Client: My starting design is a nanobody against a DUF3575 domain-containing protein from Aequorivita sp.

The target, possibly one domain of the protein: MKQRMSFKAPIVLFFLLAINTLQANAQTESVIDSNNDSYITMNIFSPISVQNMSRWSVGYIQGINEKWKAGIDFGYGNETVSPFNFGHIDNKNYQLWEVRPELYYILDPARKTKKYFSAELFYINHSSIFRDGEYYTESDGKMAYDKLDYKREKYGFNLKYGFIIPFGKKLGMNVFTGAGLRIREVRFSNIVNPRIEDEEPDDDYFGANKHTTREGVAFGANFSLGCKLYFGL

The nanobody: EVQLVESGGGLVQPGGSLRLSCAASGFTGLLSIESWVRQAPGKGLEWVSYIIIISGSTNYADSVKGRFTISRDNSKNTLYLQMNSLRAEDTASYYCARGGPLAGGSPVWGQGTLVTVSS

Predicted structure:
């Protein structure tokens, strides 16, 4: 079995190095304010997804000063470790991982509940095996298959608005909403028994294509709504 | 304002190689995709290859896989297409194009460069 991580290492390494540098600087300025501390986070809603494949996500946030924080989230899911998947995509034989570096700007650092704007970059790698399905080509129209390897990569950013809500000195919740732009790339491979369907050709179709049935690149909006628990370190 | 200018086309014998260039002026957005598209005489447009700028991810039409290589030099803002093992059916005008979600909806096209593969 071949497992390939299409990993964009320079971007992830850059953010990891930046986090390490910020952490060292924060430790040289001892401050009792929890806004300058380190946090471990867990995304509450990512294991239960309506429109995306389920995944478990954990993160780390480092306060830089009273205005700025930097963080990174990592996610992983497959059919075994993500038992609740309510998405429209077949949830069998999938593997998904993601990384989400984020930079926060705190609007009201003196308050207990912090409001913030943030910029988040994301990369999502999703692979699946589909069986007894259909796909479309420009030259041959609708095609059927017995088995198909599916790969989807998403790249993008979100601009977010959120609240960091403490429940005490070390525990709290980060609630957010946001929007951004993304690129989605879909590839099919190892197609078993591809055959032309005898249905009418659809010569008049628009760009609103299902990503499970068409290869290629699509642009679009991305929306983010969620809640993370955080634990101060 | 973005402008794309192709170069490197010409006459080459079957089995030969050419390298096309596409020099871009102006801003290249983070979520940009650059691509090569060709048009054989009397035929419609055929997509050849693309590269996603932020990730470097590439893909190719089946007709050119293994023979063509797309690449980009970010410091020169220049897109390349290395074409090896050229065949007569590769004869076409080659265009570069840039698109993305920040480009509105219409890609920016170059003027094209002619590649003729003939003995």
């Amino acid at each position: 079995m071949k497992q390939r991580m299409s990993f964009k290492a320079p971007i992830v390494l850059f953010f990891l190095l930046a986090i390490n540098t910020l952490q060292a600087n924060a430790q040289t300025e001892s401050v009792i304010d929890s806004n300058n501390d380190s946090y471990i986070t867990m995304n509450i809603f990512s294991p239960i997804s309506v429109q995306n494949m389920s995944r478990w996500s954990v993160g780390y946030i480092q306060g830089i000063n009273e205005k700025w924080k930097a963080g990174i989230d990592f996610g992983y899911g497959n059919e075994t470790v993500s038992p609740f998947n309510f998405g429209h995509i077949d949830n069998k034989n999938y593997q998904l991982w993601e990384v989400r570096p984020e930079l926060y700007y705190i609007l009201d650092p003196a308050r207990k509940t912090k409001k913030y704007f943030s910029a988040e970059l994301f990369y999502i790698n999703h692979s699946s095996i589909f069986r007894d399905g259909e796909y479309y080509t420009e030259s041959d129209g609708k095609m059927a298959y017995d088995k198909l390897d599916y790969k989807r990569e998403k790249y993008g950013f979100n601009l977010k608005y959120g609240f960091i809500i403490p429940f005490g000195k070390k525990l709290g919740m980060n609630v957010f909403t946001g929007a951004g732009l993304r690129i989605r790339e879909v590839r099919f491979s190892n197609i078993v028994n591809p055959r032309i369907e005898d249905e009418e050709p659809d010569d008049d179709y628009f760009g609103a294509n299902k990503h499970t049935t068409r290869e290629g690149v699509a642009f679009g909006a991305n929306f983010s709504l969620g809640c993370k628990l955080y634990f101060g370190l | 304002e973005v402008q794309l200018v192709e170069s490197g086309g010409g006459l080459v014998q079957p089995g030969g190689s050419l390298r096309l260039s596409c020099a871009a002026s102006g801003f290249t957005g983070l979520l940009s995709i650059e691509s090569w598209v060709r048009q054989a005489p009397g035929k419609g447009l055929e997509w050849v290859s693309y590269i996603i700028i932020i990730s470097g991810s590439t893909n190719y039409a089946d007709s050119v896989k293994g023979r063509f290589t797309i690449s980009r030099d970010n410091s020169k803002n220049t897109l390349y297409l290395q074409m090896n093992s050229l065949r007569a059916e590769d004869t076409a005008s080659y265009y570069c194009a840039r698109g993305g979600p920040l480009a509105g909806g219409s890609p920016v096209w170059g003027q094209g460069t002619l590649v003729t593969v003939s003995s």

How does it sit?

Consultant: It lies across the target's strands. With each chain numbered sequentially, binder Leu31, Ile33, Pro101 and Leu102, from CDR1 and CDR3, cover a hydrophobic patch including target Phe157, Leu181, Ile183 and Phe219. CDR2 meets the more polar target Tyr155, Glu185 and Arg187. All structures and effects here are computed, and none is confirmed by experiment.

Client: Binder Ser57 hydrogen-bonds to target Glu185 and Arg187. What about lysine in place of Ser57?

Consultant: The predicted effect is negative. No reliable pose emerges, but a long, positive side chain probably fits poorly beside that arginine.

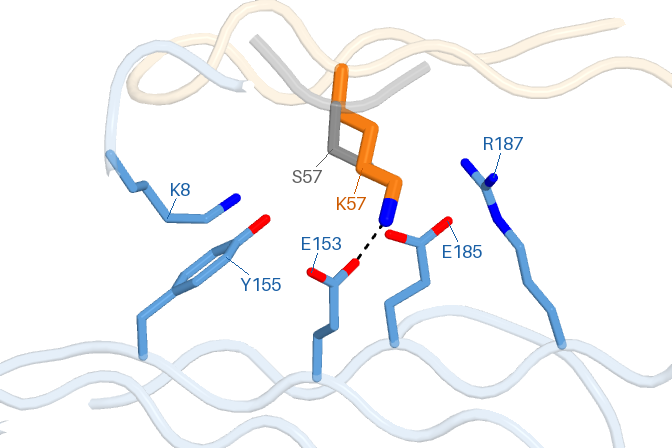
Lysine in place of Ser57 near target Glu185 and Arg187, with the old side chain gray, the new orange and target residues blue. Throughout, dashed lines are the polar contacts of just the one model drawn; the description keeps to bonds found in a majority of the models.

Client: And phenylalanine in place of Leu30, a CDR1 residue with no stable target contact?

Consultant: That scores above the start and becomes the best design so far. The ring rests against target Leu121 and Phe157, probably extending the hydrophobic interface, although binder Ile54 loses target Ile11.

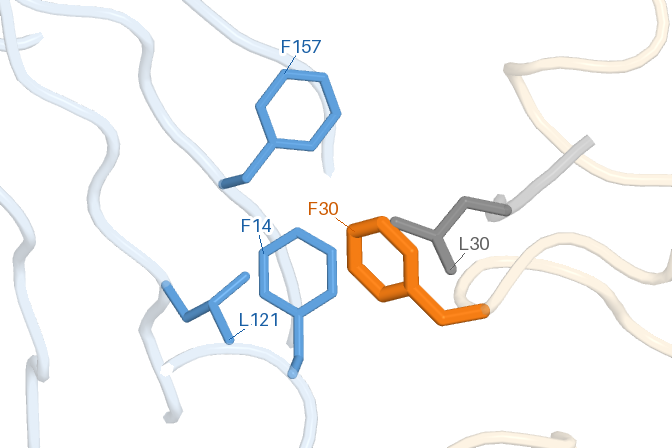
Phenylalanine in place of Leu30, with target Leu121 and Phe157.

Client: Next come isoleucine in place of Ser57, that hydrogen-bonding serine, and proline in place of Gly100, which grazes target Phe219 from CDR3.

Consultant: The pair is predicted to be very damaging, with no dependable pose. Lost hydrogen bonds or a stiffened loop could be responsible.

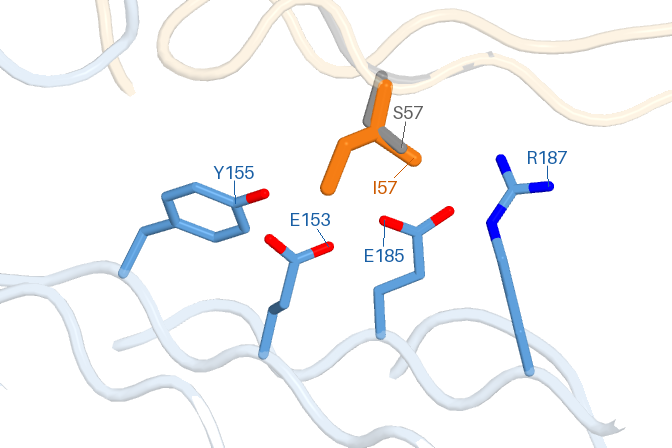
Isoleucine in place of Ser57, overlaid on the earlier pose, with target Glu185 and Arg187.

Client: What about glutamine in place of Thr58, whose backbone hydrogen-bonds to target Arg187?

Consultant: It is predicted to be tolerated, without gain, so threonine stays. The bond survives, presumably because it needs no particular side chain. Binder Phe30 loses target Leu121, and binder Leu31 loses target Gly156.

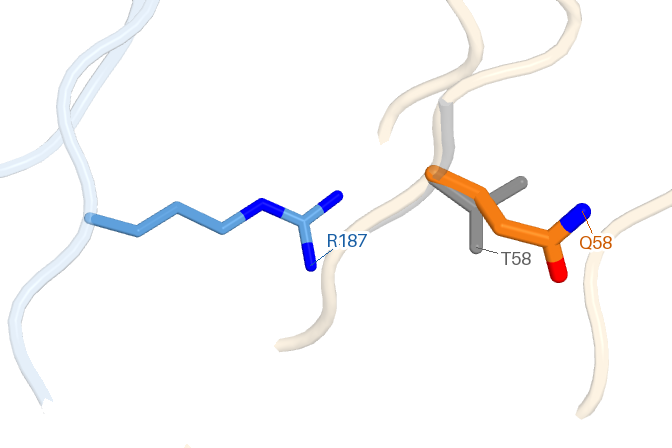
Glutamine in place of Thr58, with target Arg187.

Client: And alanine in place of Gly100, at the edge of target Phe219?

Consultant: It scores far below the best design so far, and its placement is uncertain. Glycine's faint contact doesn't explain so large an effect.

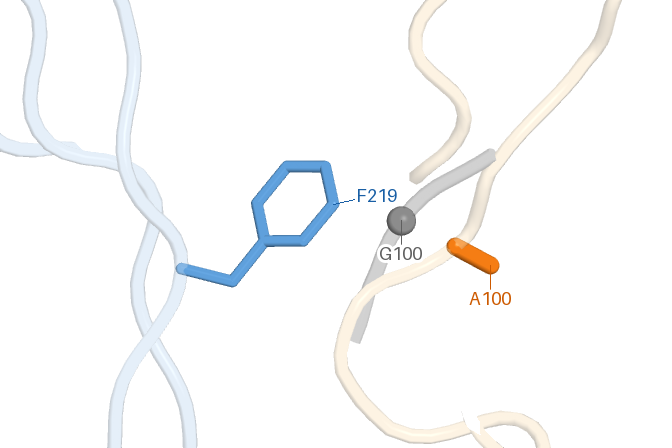
Alanine in place of Gly100, overlaid on the earlier pose, with target Phe219.

Client: In CDR2, Ser55 lies against target Tyr155 and hydrogen-bonds to it. How does asparagine in place of Ser55 fare?

Consultant: The predicted effect is strongly negative. No clear pose results; perhaps the larger amide cannot fit where the hydroxyl does.

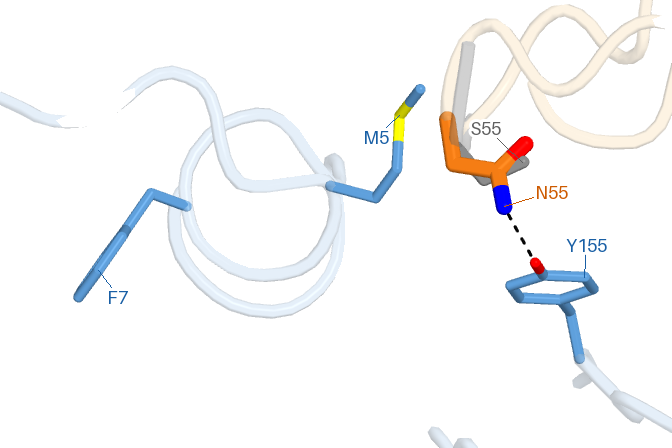
Asparagine in place of Ser55, with target Tyr155.

Client: This round combines leucine in place of Ile54, which touches target Tyr155, with tyrosine in place of Thr58, the backbone partner of target Arg187.

Consultant: Together they are predicted to be harmful, leaving the pose unresolved. Either the altered branching or the bulky ring might be the cause.

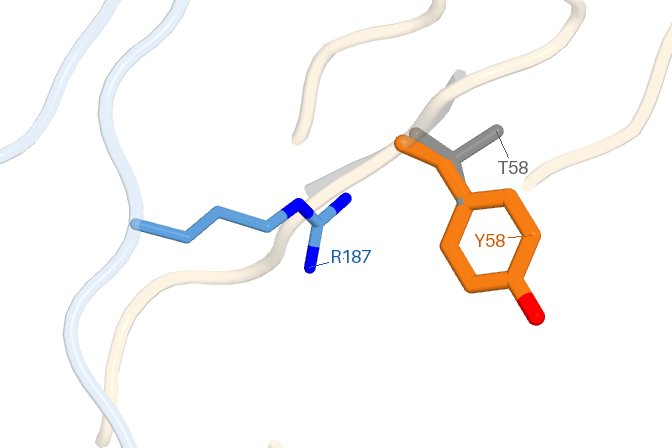
Tyrosine in place of Thr58, with target Arg187.

Client: Suppose tyrosine in place of Thr58 comes instead with isoleucine in place of Leu102, which contacts target Leu181.

Consultant: That is predicted to be very harmful, again without a trustworthy pose. Tyrosine is common to both rounds, but it never appears alone, so the blame remains open.

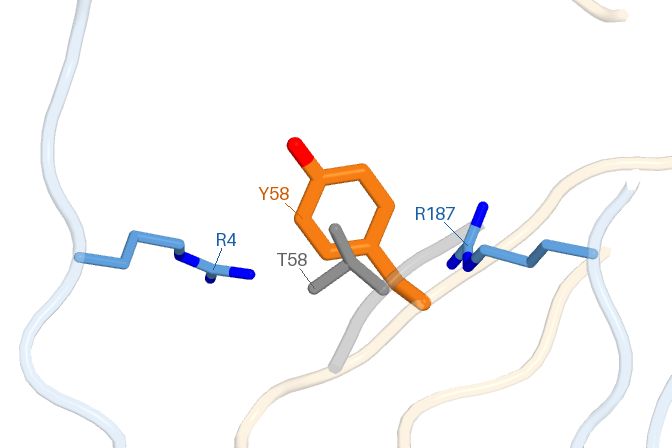
Tyrosine in place of Thr58, with target Arg4 and Arg187.

Client: What about isoleucine in place of Ser55, the hydrogen-bond partner of target Tyr155?

Consultant: It scores far below the best design so far and cannot be placed reliably. With both polar and hydrophobic replacements faring badly, this spot probably needs serine's small size, its hydroxyl, or both.

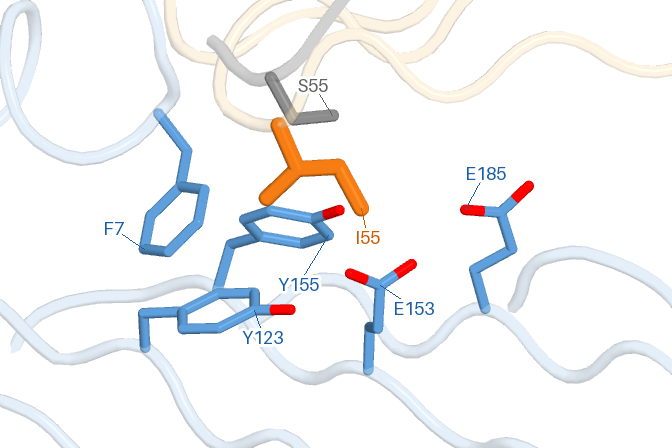
Isoleucine in place of Ser55, overlaid on the earlier pose, with target Tyr155 and Glu185.

Client: Now take valine in place of Ile33 and serine in place of Gly99. The isoleucine contacts target Ile183, Val217 and Phe219, while the glycine only brushes that phenylalanine.

Consultant: The pair is predicted to be highly advantageous, and both join Phe30 in the best design so far. Valine gives up target Val217 but keeps the others, while serine settles against target Phe219. Trimming one loop and filling out another may improve the fit, though neither substitution can be credited separately.

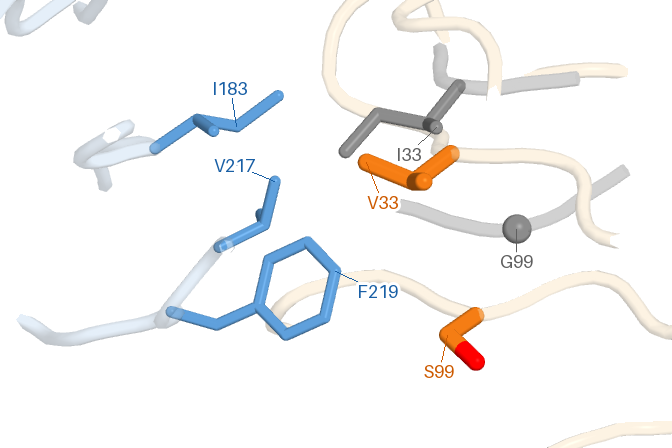
Valine in place of Ile33 and serine in place of Gly99, with target Ile183, Val217 and Phe219.

Client: Binder Leu31 now touches target Tyr155, Gly156, Phe157, Leu181 and Arg182. What of valine in place of Leu31, plus threonine in place of Ser57, which still bonds to target Glu185 and Arg187?

Consultant: The predicted effect is strongly negative, with no convincing pose. Valine may reach too little of the patch, or threonine's methyl may crowd the hydrogen bonds.

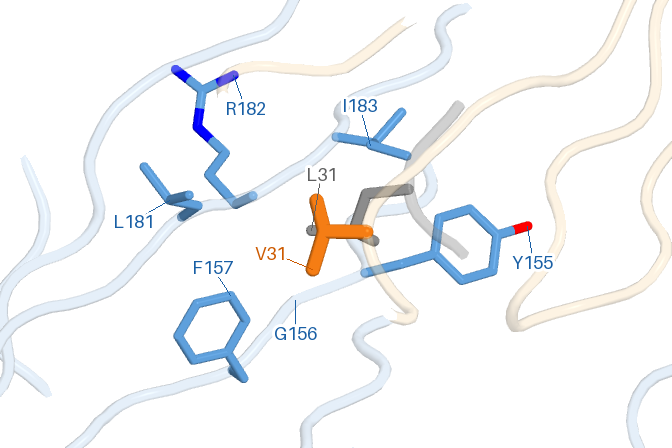
Valine in place of Leu31, with target Tyr155, Phe157 and Leu181.

Client: And isoleucine in place of Tyr50? That CDR2 tyrosine hydrogen-bonds to target Glu185 and leans on both it and target Val217.

Consultant: It is predicted to be very damaging. Isoleucine keeps only the valine contact, and the pose shifts, suggesting that tyrosine's reach and hydroxyl anchor the binder to the glutamate.

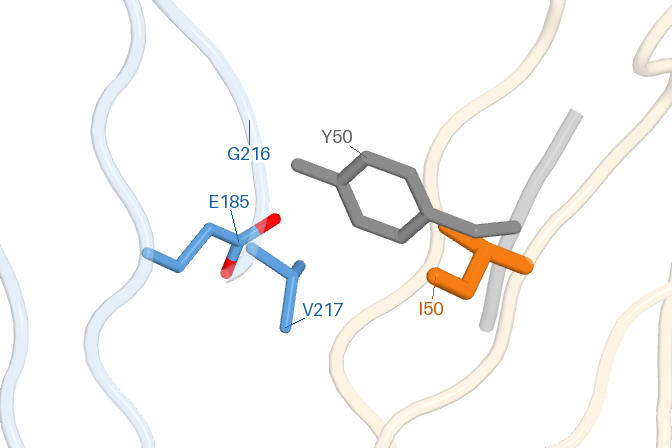
Isoleucine in place of Tyr50, with target Glu185 and Val217.

Client: How about leucine in place of Phe30, now against target Phe157, with arginine in place of Gly100, still skimming target Phe219?

Consultant: That scores far below the best design so far, with the pose in doubt. It undoes an earlier gain, and arginine may also suit the hydrophobic surroundings poorly.

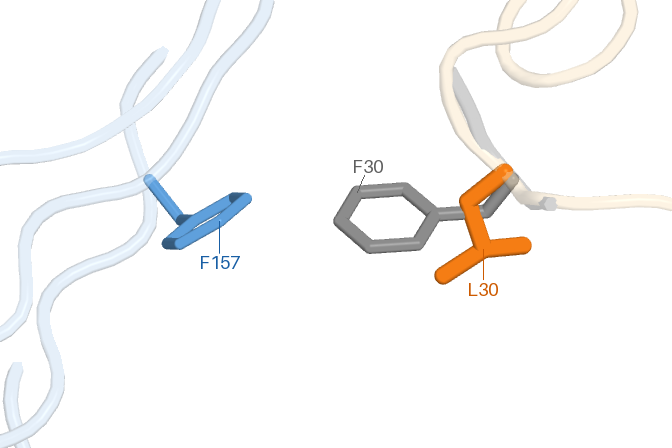
Leucine in place of Phe30, overlaid on the earlier pose, with target Phe157.

Client: What about aspartate in place of Thr58, whose backbone bonds to target Arg187?

Consultant: It is predicted to be harmless but no better, and isn't kept. The backbone bond persists, while binder Ser57 loses its bond to that arginine. An opposite charge apparently brings no net benefit.

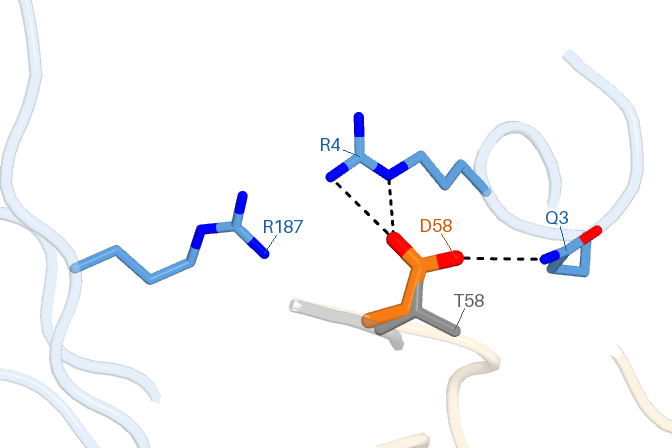
Aspartate in place of Thr58, with target Arg4 and Arg187.

Client: And threonine in place of Gly100, with its light touch on target Phe219?

Consultant: That is predicted to be helpful, and it is kept. Threonine itself still only grazes that ring, but binder Pro101 gains target Arg182 and Ile183, while binder Ile52 loses the latter. The loop may settle differently. Alanine's poor result comes without binder Val33 and Ser99, so context may matter, though the contacts don't resolve this.

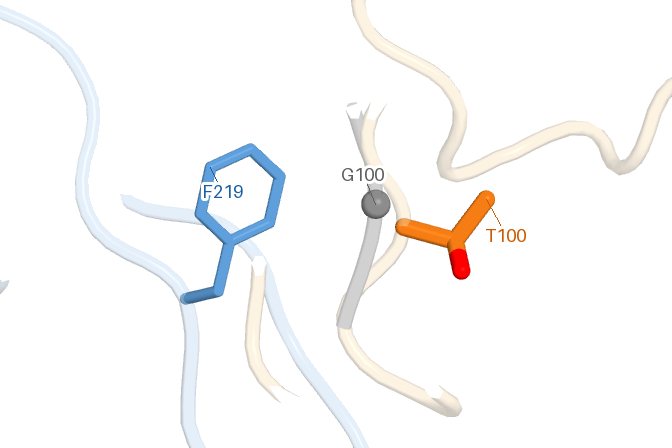
Threonine in place of Gly100, with target Phe219.

Client: Which design is best overall?

Consultant: The one carrying Phe30, Val33, Ser99 and Thr100: EVQLVESGGGLVQPGGSLRLSCAASGFTGFLSVESWVRQAPGKGLEWVSYIIIISGSTNYADSVKGRFTISRDNSKNTLYLQMNSLRAEDTASYYCARSTPLAGGSPVWGQGTLVTVSS

It scores far above the start, and its predicted interface is moderately confident.

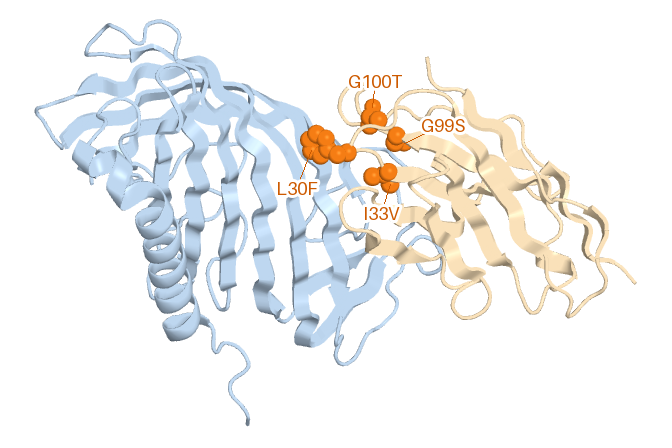
The final complex, with the target pale blue, the binder pale orange and side chains that differ from the start as orange spheres.

Client: So what does this target want from a binder?

Consultant: The predictions favor hydrophobic cover from CDR1 and CDR3: an aromatic Phe30 on target Leu121 and Phe157, with binder Leu31, Pro101 and Leu102 around target Leu181. Near target Phe219, they favor the compact binder residues Val33, Ser99 and Thr100 in combination.

In CDR2, they favor keeping the hydroxyls: Tyr50 for target Glu185, a small Ser55 for target Tyr155, and Ser57 for target Glu185 and Arg187. Binder position 58 works through its backbone and accepts glutamine or aspartate, though tyrosine is suspect. The predictions argue against enlarging either CDR2 serine, swapping Tyr50 for isoleucine, or assuming that any small residue will do at binder position 100.